The binder covered a mostly helical patch of a Hymenobacter type II haloacid dehalogenase, a surface that also took in loops and a short strand and mixed charged side chains with aromatic and aliphatic ones. All structures and binding effects here were computed, and would need confirming by experiment.

Target sequence: MQQPRSTSTSNSKVILFDVNETLLDMSKLKNALIKAFNNKAAFQQWFGLLLQYSLVDTVTNHYHDFRTIGDAALDMTAAMLQERTLKSAEKHKLLALMTELPAHKDVPDGLKMLAKAGYSLVALTNSTRSVLDEQLRYADIIHYFEQGLSVDDQRRYKPQLDVYHTAARQAGAEPASAILVAAHGWDIAGALHAGLAAGFIARKGQTLYPLAPSPTYQGKTLPEVAKQIIDKKAPQRP

Starting nanobody sequence: QVQLVESGGGLVQVGGSLRLSCVVSGSIRRRSLMGWYRQAPGKRREMVADITSNGNPNYAGSVKGRFTISRDNAKKTSYLQMNNVKPEDTGVYYCRLGDFDDYWGQGTQVTVSS

Structure prediction before any mutation:
């Protein structure tokens, strides 16, 4: 296939970014949930249920979007913690915080490093496209991304392997040429099994899945992972 | 070097209209964000509006329905059309370009008189 006559012909430099926790600091939402349920476990319980039932929906082929599952997971969290069921308005207010999260302080510098090195940066989120757009604008990082991709368009959740294949190709790369960067061990495992390279950002409280392959790159911050990507980024010409 | 130059500020009566322009000199990355911020006396600088290179605008709640942001990519210019201005709109208006780095203009004064 003929390539354009510009320097943009290099599309082997694609990075897919997970967003929640990976790029965005979830502390505001965590604190609001702890307050709403008067329980320090509330965020971990809620977010765990949200992820678990996104997988349930994927394997049973009964798709709901991430916000819808999140709303249901608030009711489940109340029941499991033996707390009162929150009213619709309360749940709406809590879920709205998903679009009012700042970037982690290391993220803008790391994104800038990768963009200046010629990488095409692409968001890949379980959230809907509208939530993603609002998140990246609120965090003031939207201008680093070439595009934003949502599993909502595919109606299947990460880490289902086709999600990564489709996302890589939509970003202009074959899966073997793309890199997934994430702070969640399950996302790293999914990307590696899909044939992508992976960069793990070891955010507080996050760990790798030890039965999955090891990530290609890892560090405690996005700049550390970015440096490894850049230093090893050039595809070797045979 | 990238420079931003605002124009169109000045005195405007309550309920009136004013149009601000911001011209960028230098190269702009394809994916860039142009925006307008303002700072009233004694207050923090606040976002007024921004717009992506694809023409997707965003507005602060206080100006929604009254102000319109647009951009002309060929002229590397953003515009802020200010309609039905209020005394609360008084302040120094700054143009912003979000590219690899952030770039700011020097500011232009808008004063709303009763």
């Amino acid at each position: 296939m003929q390539q354009p006559r510009s320097t943009s012909t290099s599309n082997s430099k694609v990075i897919l970014f997970d967003v929640n926790e990976t790029l965005l600091d979830m502390s505001k939402l965590k604190n609001a949930l702890i307050k709403a349920f008067n329980n320090k476990a509330a965020f971990q319980q809620w977010f765990g249920l949200l992820l678990q039932y996104s997988l349930v929906d994927t394997v049973t082929n009964h798709y709901h979007d991430f916000r819808t599952i999140g709303d249901a997971a608030l009711d489940m969290t109340a029941a499991m913690l033996q707390e009162r069921t929150l009213k619709s308005a309360e749940k709406h207010k809590l879920l709205a915080l998903m679009t009012e999260l700042p970037a982690h302080k290391d993220v803008p510098d790391g994104l800038k490093m990768l963009a200046k090195a010629g990488y095409s940066l692409v968001a890949l989120t379980n959230s809907t496209r509208s939530v993603l757009d609002e998140q990246l604008r609120y965090a003031d990082i939207i201008h680093y991304f070439e595009q934003g991709l949502s599993v909502d368009d595919q109606r299947r959740y990460k880490p289902q392997l086709d999600v990564y294949h489709t996302a890589a190709r939509q970003a202009g790369a074959e899966p073997a040429s793309a890199i997934l960067v994430a702070a969640h061990g399950w996302d790293i495992a999914g990307a590696l099994h899909a044939g992508l390279a992976a960069g793990f950002i070891a955010r507080k409280g996050q760990t790798l899945y030890p039965l999955a392959p090891s990530p290609t790159y890892q560090g405690k911050t996005l700049p550390e992972v970015a440096k490894q990507i850049i230093d090893k980024k050039a595809p070797q010409r045979p | 070097q990238v420079q931003l130059v605002e124009s169109g500020g000045g005195l405007v009566q309550v309920g009136g209209s004013l149009r601000l322009s911001c011209v960028v000199s230098g190269s702009i990355r394809r994916r860039s964000l142009m925006g307008w911020y303002r700072q009233a006396p004694g207050k923090r600088r606040e976002m007024v509006a921004d717009i992506t290179s694809n023409g997707n605008p965003n507005y602060a709640g206080s100006v929604k329905g009254r102000f319109t942001i647009s951009r002309d990519n060929a002229k590397k210019t953003s515009y802020l059309q200010m309609n039905n201005v209020k005394p609360e709109d008084t302040g120094v208006y700054y143009c912003r370009l979000g590219d690899f780095d952030d770039y700011w203009g020097q500011g232009t004064q808008v004063t709303v008189s009763s």

Residues were numbered sequentially along each chain, not by an antibody scheme. The starting nanobody, which had no reliable pose on the target, was the first baseline. Each variant was built on the baseline and replaced it only if it improved on it.

When R31W in CDR1 and D101H in CDR3 were introduced, the predicted complex was weaker. Both traded a charged side chain for a ring. Neither baseline nor variant had a dependable pose, so no contact could explain the loss, and the pair was dropped.

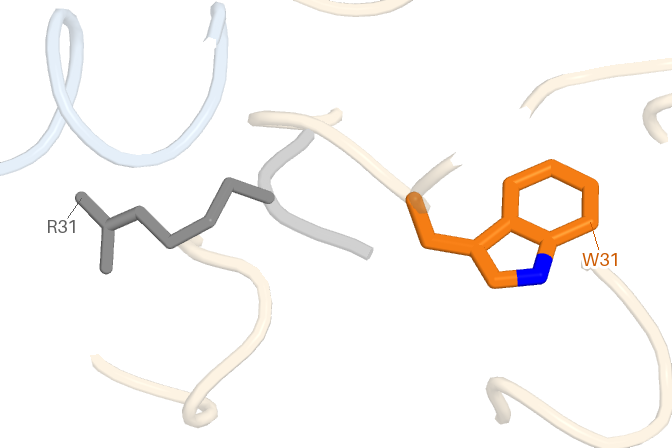
R31W, with the old binder overlaid on the new pose and no target residue near enough to draw (in close-ups, old side chains are gray, new ones orange and target residues blue). These views use one predicted model apiece and draw its polar contacts as dashes; the text follows the consensus of the predictions, so the two can differ.

The modelled grip of the L33W/D101E variant loosened. It put a bulky indole in CDR1 and lengthened an acid in CDR3. The pose remained uncertain, leaving the cause unknown, and the baseline stayed.

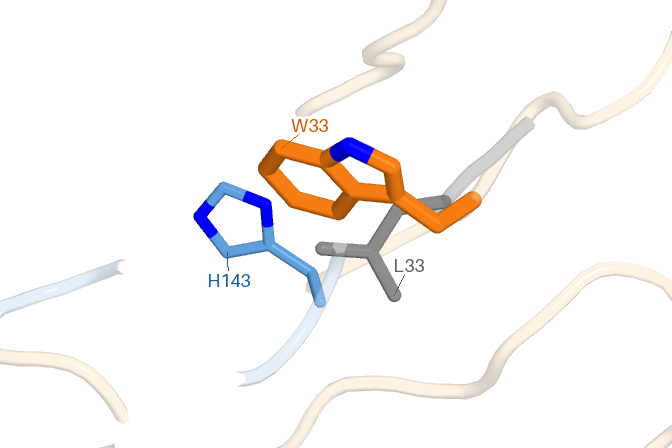
L33W and target His143, with the old binder overlaid on the new pose.

Upon N56W and N58E, the complex was predicted to form less readily. These replaced two small CDR2 amides with an aromatic and an acid. Again there was no trustworthy placement to interpret, and neither was kept.

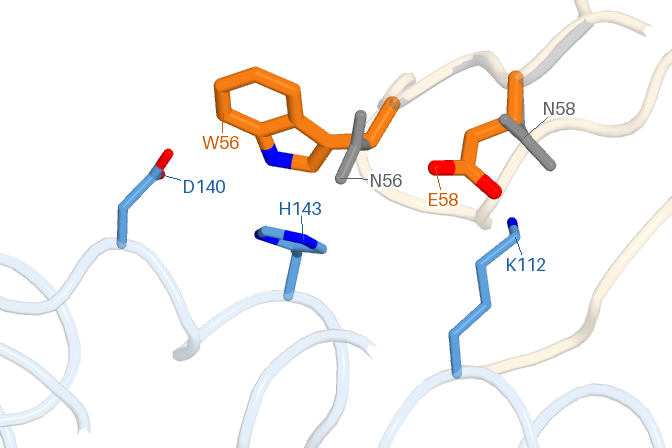
N56W and N58E with target Lys112, Asp140 and His143, the old binder overlaid on the new pose.

Variant G98K/F100D, in CDR3, was annotated as strongly affinity-enhancing in the prediction. A defined pose emerged, in which binder Lys98 formed a salt bridge with target Asp140 and lay against His143, while binder Asp100 packed against target Lys112. Each new charge met an opposite one, which plausibly fixed the loop in place, although their shares could not be separated. This became the baseline.

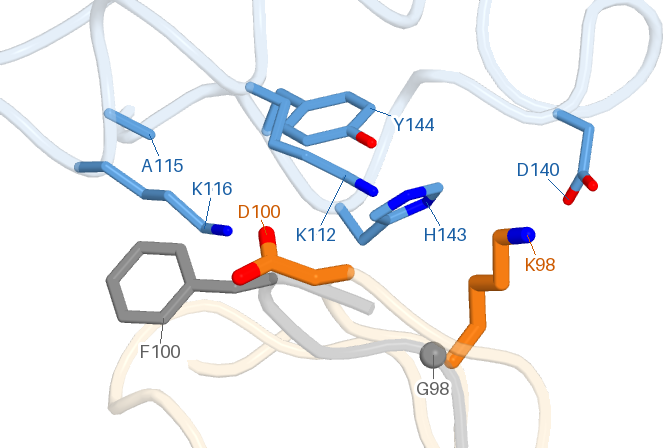
G98K and F100D with target Lys112, Asp140, His143 and Tyr144.

The D50W/T52V variant, in CDR2, was predicted to be a far weaker binder than the baseline. Binder Asp50 had packed against target Arg137 and formed a salt bridge with it, and binder Thr52 had rested on target Ile142. The variant lost its defined pose. Tryptophan could not replace the charge pairing, a likely cause, and both mutations were discarded.

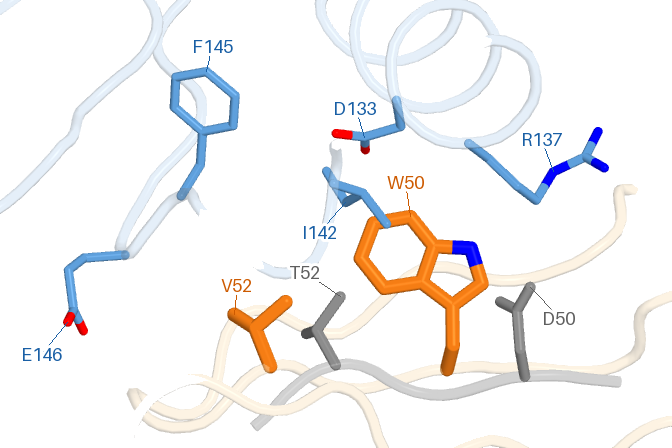
D50W and T52V with target Asp133, Arg137 and Ile142.

When R29S in CDR1 and T52L in CDR2 were introduced, the modelled complex was tighter. Binder Leu52 reached target His143 as well as Ile142, suggesting that a longer hydrophobic side chain filled this spot better. Binder Arg29 had lain against target Lys116, so the serine, which made no lasting contact, may have relieved repulsion.

Elsewhere, binder Arg31 gained packing on target Ala115, and binder Lys98 on target Asp140. Target Glu146 lost its salt bridge to binder Arg30 and its packing with Arg31, and binder Asn56 lost a hydrogen bond to target Asp133. Both mutations were carried forward.

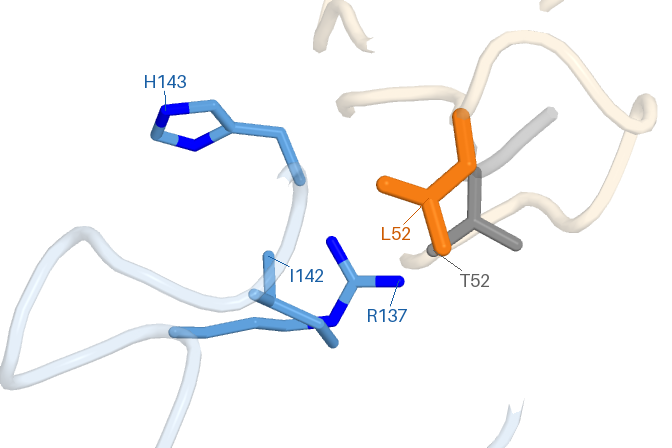
T52L with target Arg137, Ile142 and His143.

The predicted grip of the L52G/N56D variant loosened sharply. Glycine removed the side chain that had covered target Ile142 and His143, and the pose became unreliable. Binder Asn56 had only grazed target Arg137, so lost packing at position 52 seemed the likelier cause. The baseline stayed.

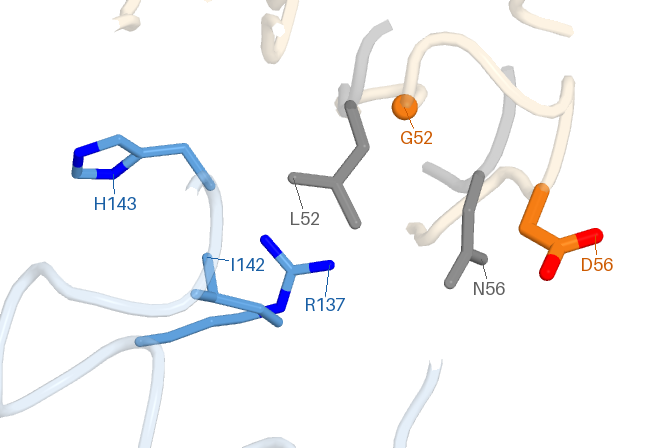
L52G and N56D with target Arg137, Ile142 and His143.

Upon R31I and N58Y, the modelled complex formed much less readily. Binder Arg31 had packed on target Ala115, hydrogen-bonded to the Tyr119 backbone and formed a salt bridge with Glu146. Isoleucine instead packed on target His143 and Tyr144, with no way to make those polar bonds. Binder Tyr58 lay against target Arg137 as the asparagine had, so the visible damage was at position 31. Neither was kept.

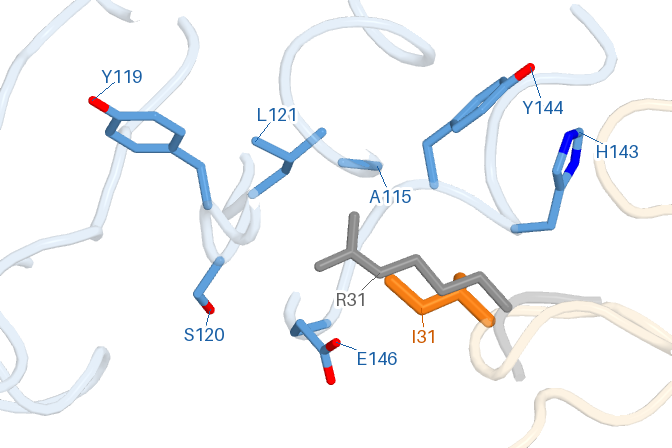
R31I with target Ala115, Tyr119, His143, Tyr144 and Glu146.

Variant L52V/N56K was annotated as roughly affinity-preserving in the prediction. Binder Val52 held on to target Ile142 but lost His143, and binder Lys56 merely brushed target Asp133 and Arg137. Valine's apparent acceptability here pointed to D50W as the problem in the earlier D50W/T52V pair, though the backgrounds differed. The baseline was retained.

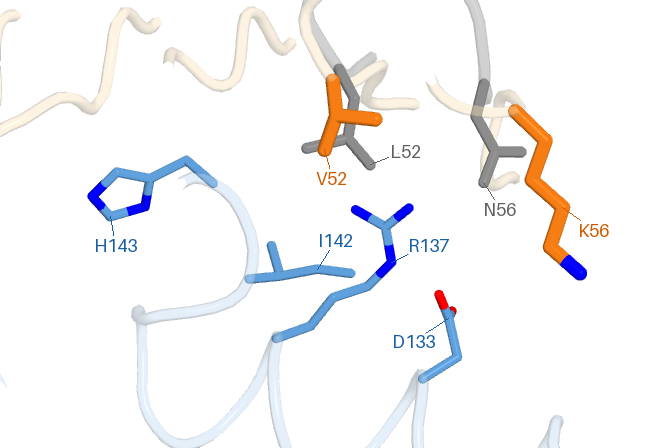
L52V and N56K with target Asp133, Arg137, Ile142 and His143.

The L33I/R96S variant was computed to bind far more weakly than the baseline. Binder Leu33 had only skimmed target Arg137, Ile142 and His143, whereas Arg96 in CDR3 had formed a salt bridge with target Asp140. No dependable pose survived. Losing that bridge was the more obvious explanation, and the pair was dropped.

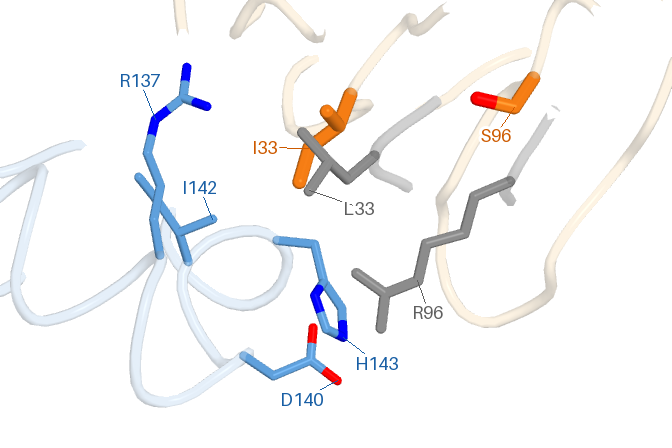
L33I and R96S with target Arg137, Asp140, Ile142 and His143.

When S32N and M34I were introduced in CDR1, the predicted complex was tighter. Binder Asn32 touched target His143 as lightly as the serine had, and neither residue at position 34 made steady contact, so direct contacts did not explain the gain. Binder Arg30 did regain its salt bridge with target Glu146, perhaps through a shift in the loop. This became the baseline.

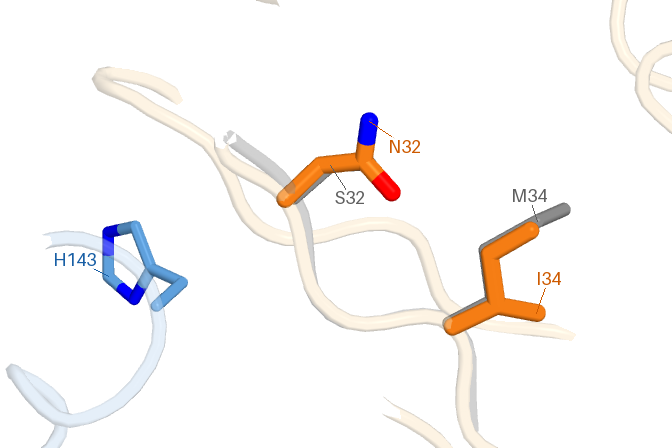
S32N and M34I with target His143.

The modelled grip of the N58Y/K98M variant loosened greatly. Binder Tyr58 kept the packing on target Arg137. Binder Lys98 had lain against target Asp140 and His143, but methionine kept only His143, suggesting that chain length without charge was insufficient. Target Tyr144 also lost its packing with binder Arg31 and its hydrogen bond to binder Asp100, which gained contact with target Lys116. Binder Asp102 no longer sat near the like-charged target Asp140, but that did not compensate. Both mutations were discarded.

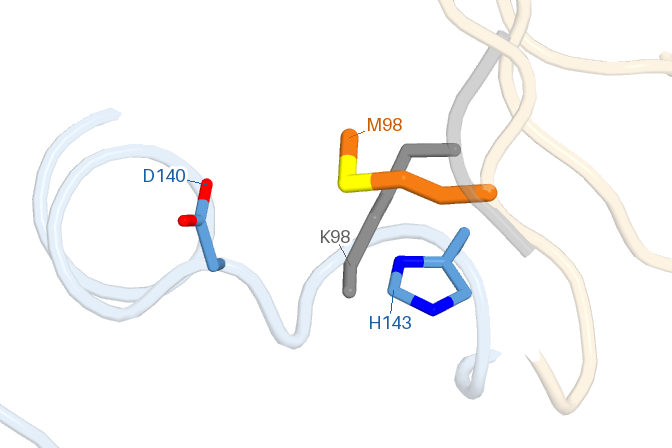
K98M with target Asp140 and His143.

Upon N32G and N58S, the complex was predicted to form far less readily. Both shortened a binder side chain, one that had grazed target His143 and one that had packed on Arg137, and the pose was no longer defined. Lost packing or a floppier CDR1 could have been responsible. The baseline stayed.

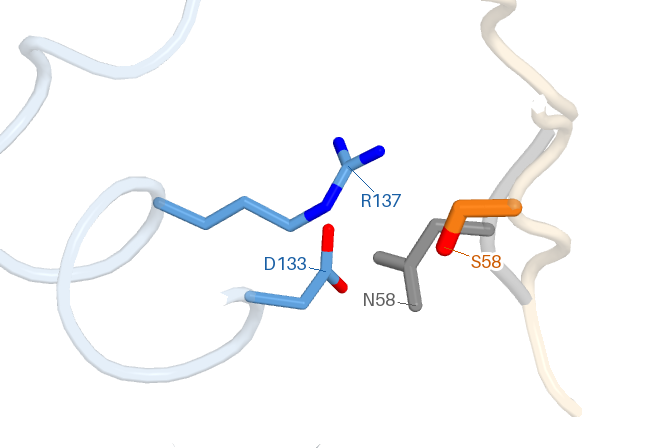
N58S with target Asp133 and Arg137.

Variant N58K/D99S was annotated as strongly affinity-lowering in the prediction. Binder Lys58 gained a salt bridge with target Asp133 but, still packed on Arg137, put two positive charges together. Binder Ser99 preserved the aspartate's backbone hydrogen bond to target His143. Repulsion may have outweighed the new bridge, though losing the acid at position 99 could also have mattered. Neither was kept.

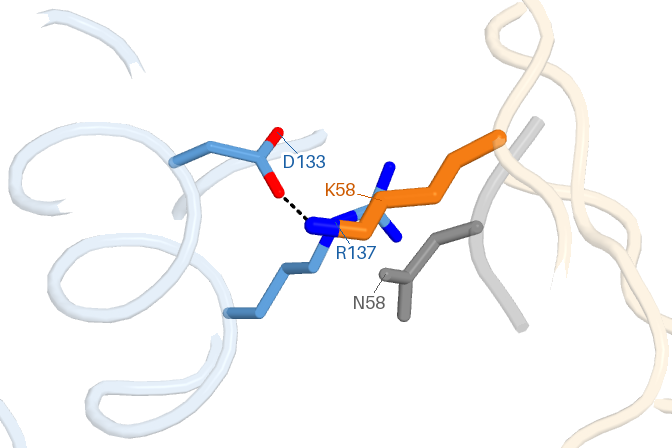
N58K with target Asp133 and Arg137.

The best design overall carried R29S, S32N, M34I, T52L, G98K and F100D. It was predicted to bind far better than the start, with moderate confidence in the interface.

Final nanobody sequence: QVQLVESGGGLVQVGGSLRLSCVVSGSISRRNLIGWYRQAPGKRREMVADILSNGNPNYAGSVKGRFTISRDNAKKTSYLQMNNVKPEDTGVYYCRLKDDDDYWGQGTQVTVSS

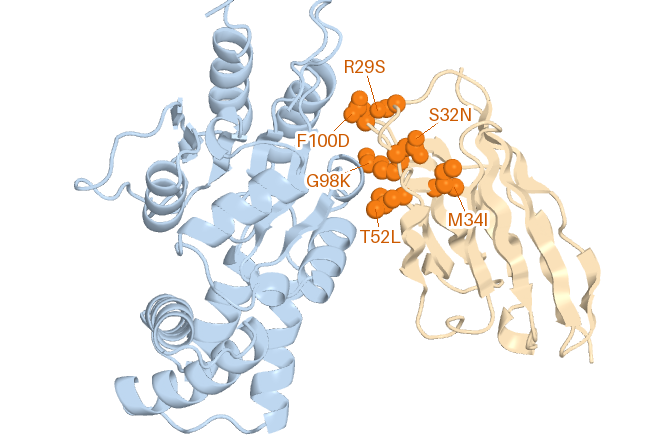
The final complex, with the target pale blue, the binder pale orange and side chains that differ from the start as orange spheres.

For this target, the predictions favored matched charges around a small hydrophobic contact. On the binder, that meant Arg96 and Lys98 at target Asp140, Asp50 at target Arg137, and Arg30 and Arg31 at target Glu146, with Arg31 also bonding to the Tyr119 backbone. Binder Asp100 suited target Lys112 and Tyr144, while the backbone at position 99 held His143. Position 52 favored an aliphatic side chain over target Ile142, either leucine or, apparently, valine.

The predictions argued against neutralizing binder positions 31, 50, 96 or 98, and against glycine at 52. Asn58 was best left alone, since every variant with tyrosine, serine, lysine or glutamate there fared worse. Binder Asp102 remained close to target Asp140, a possible repulsion that was never mutated. Because mutations always came in pairs, these preferences for individual positions remained inferences.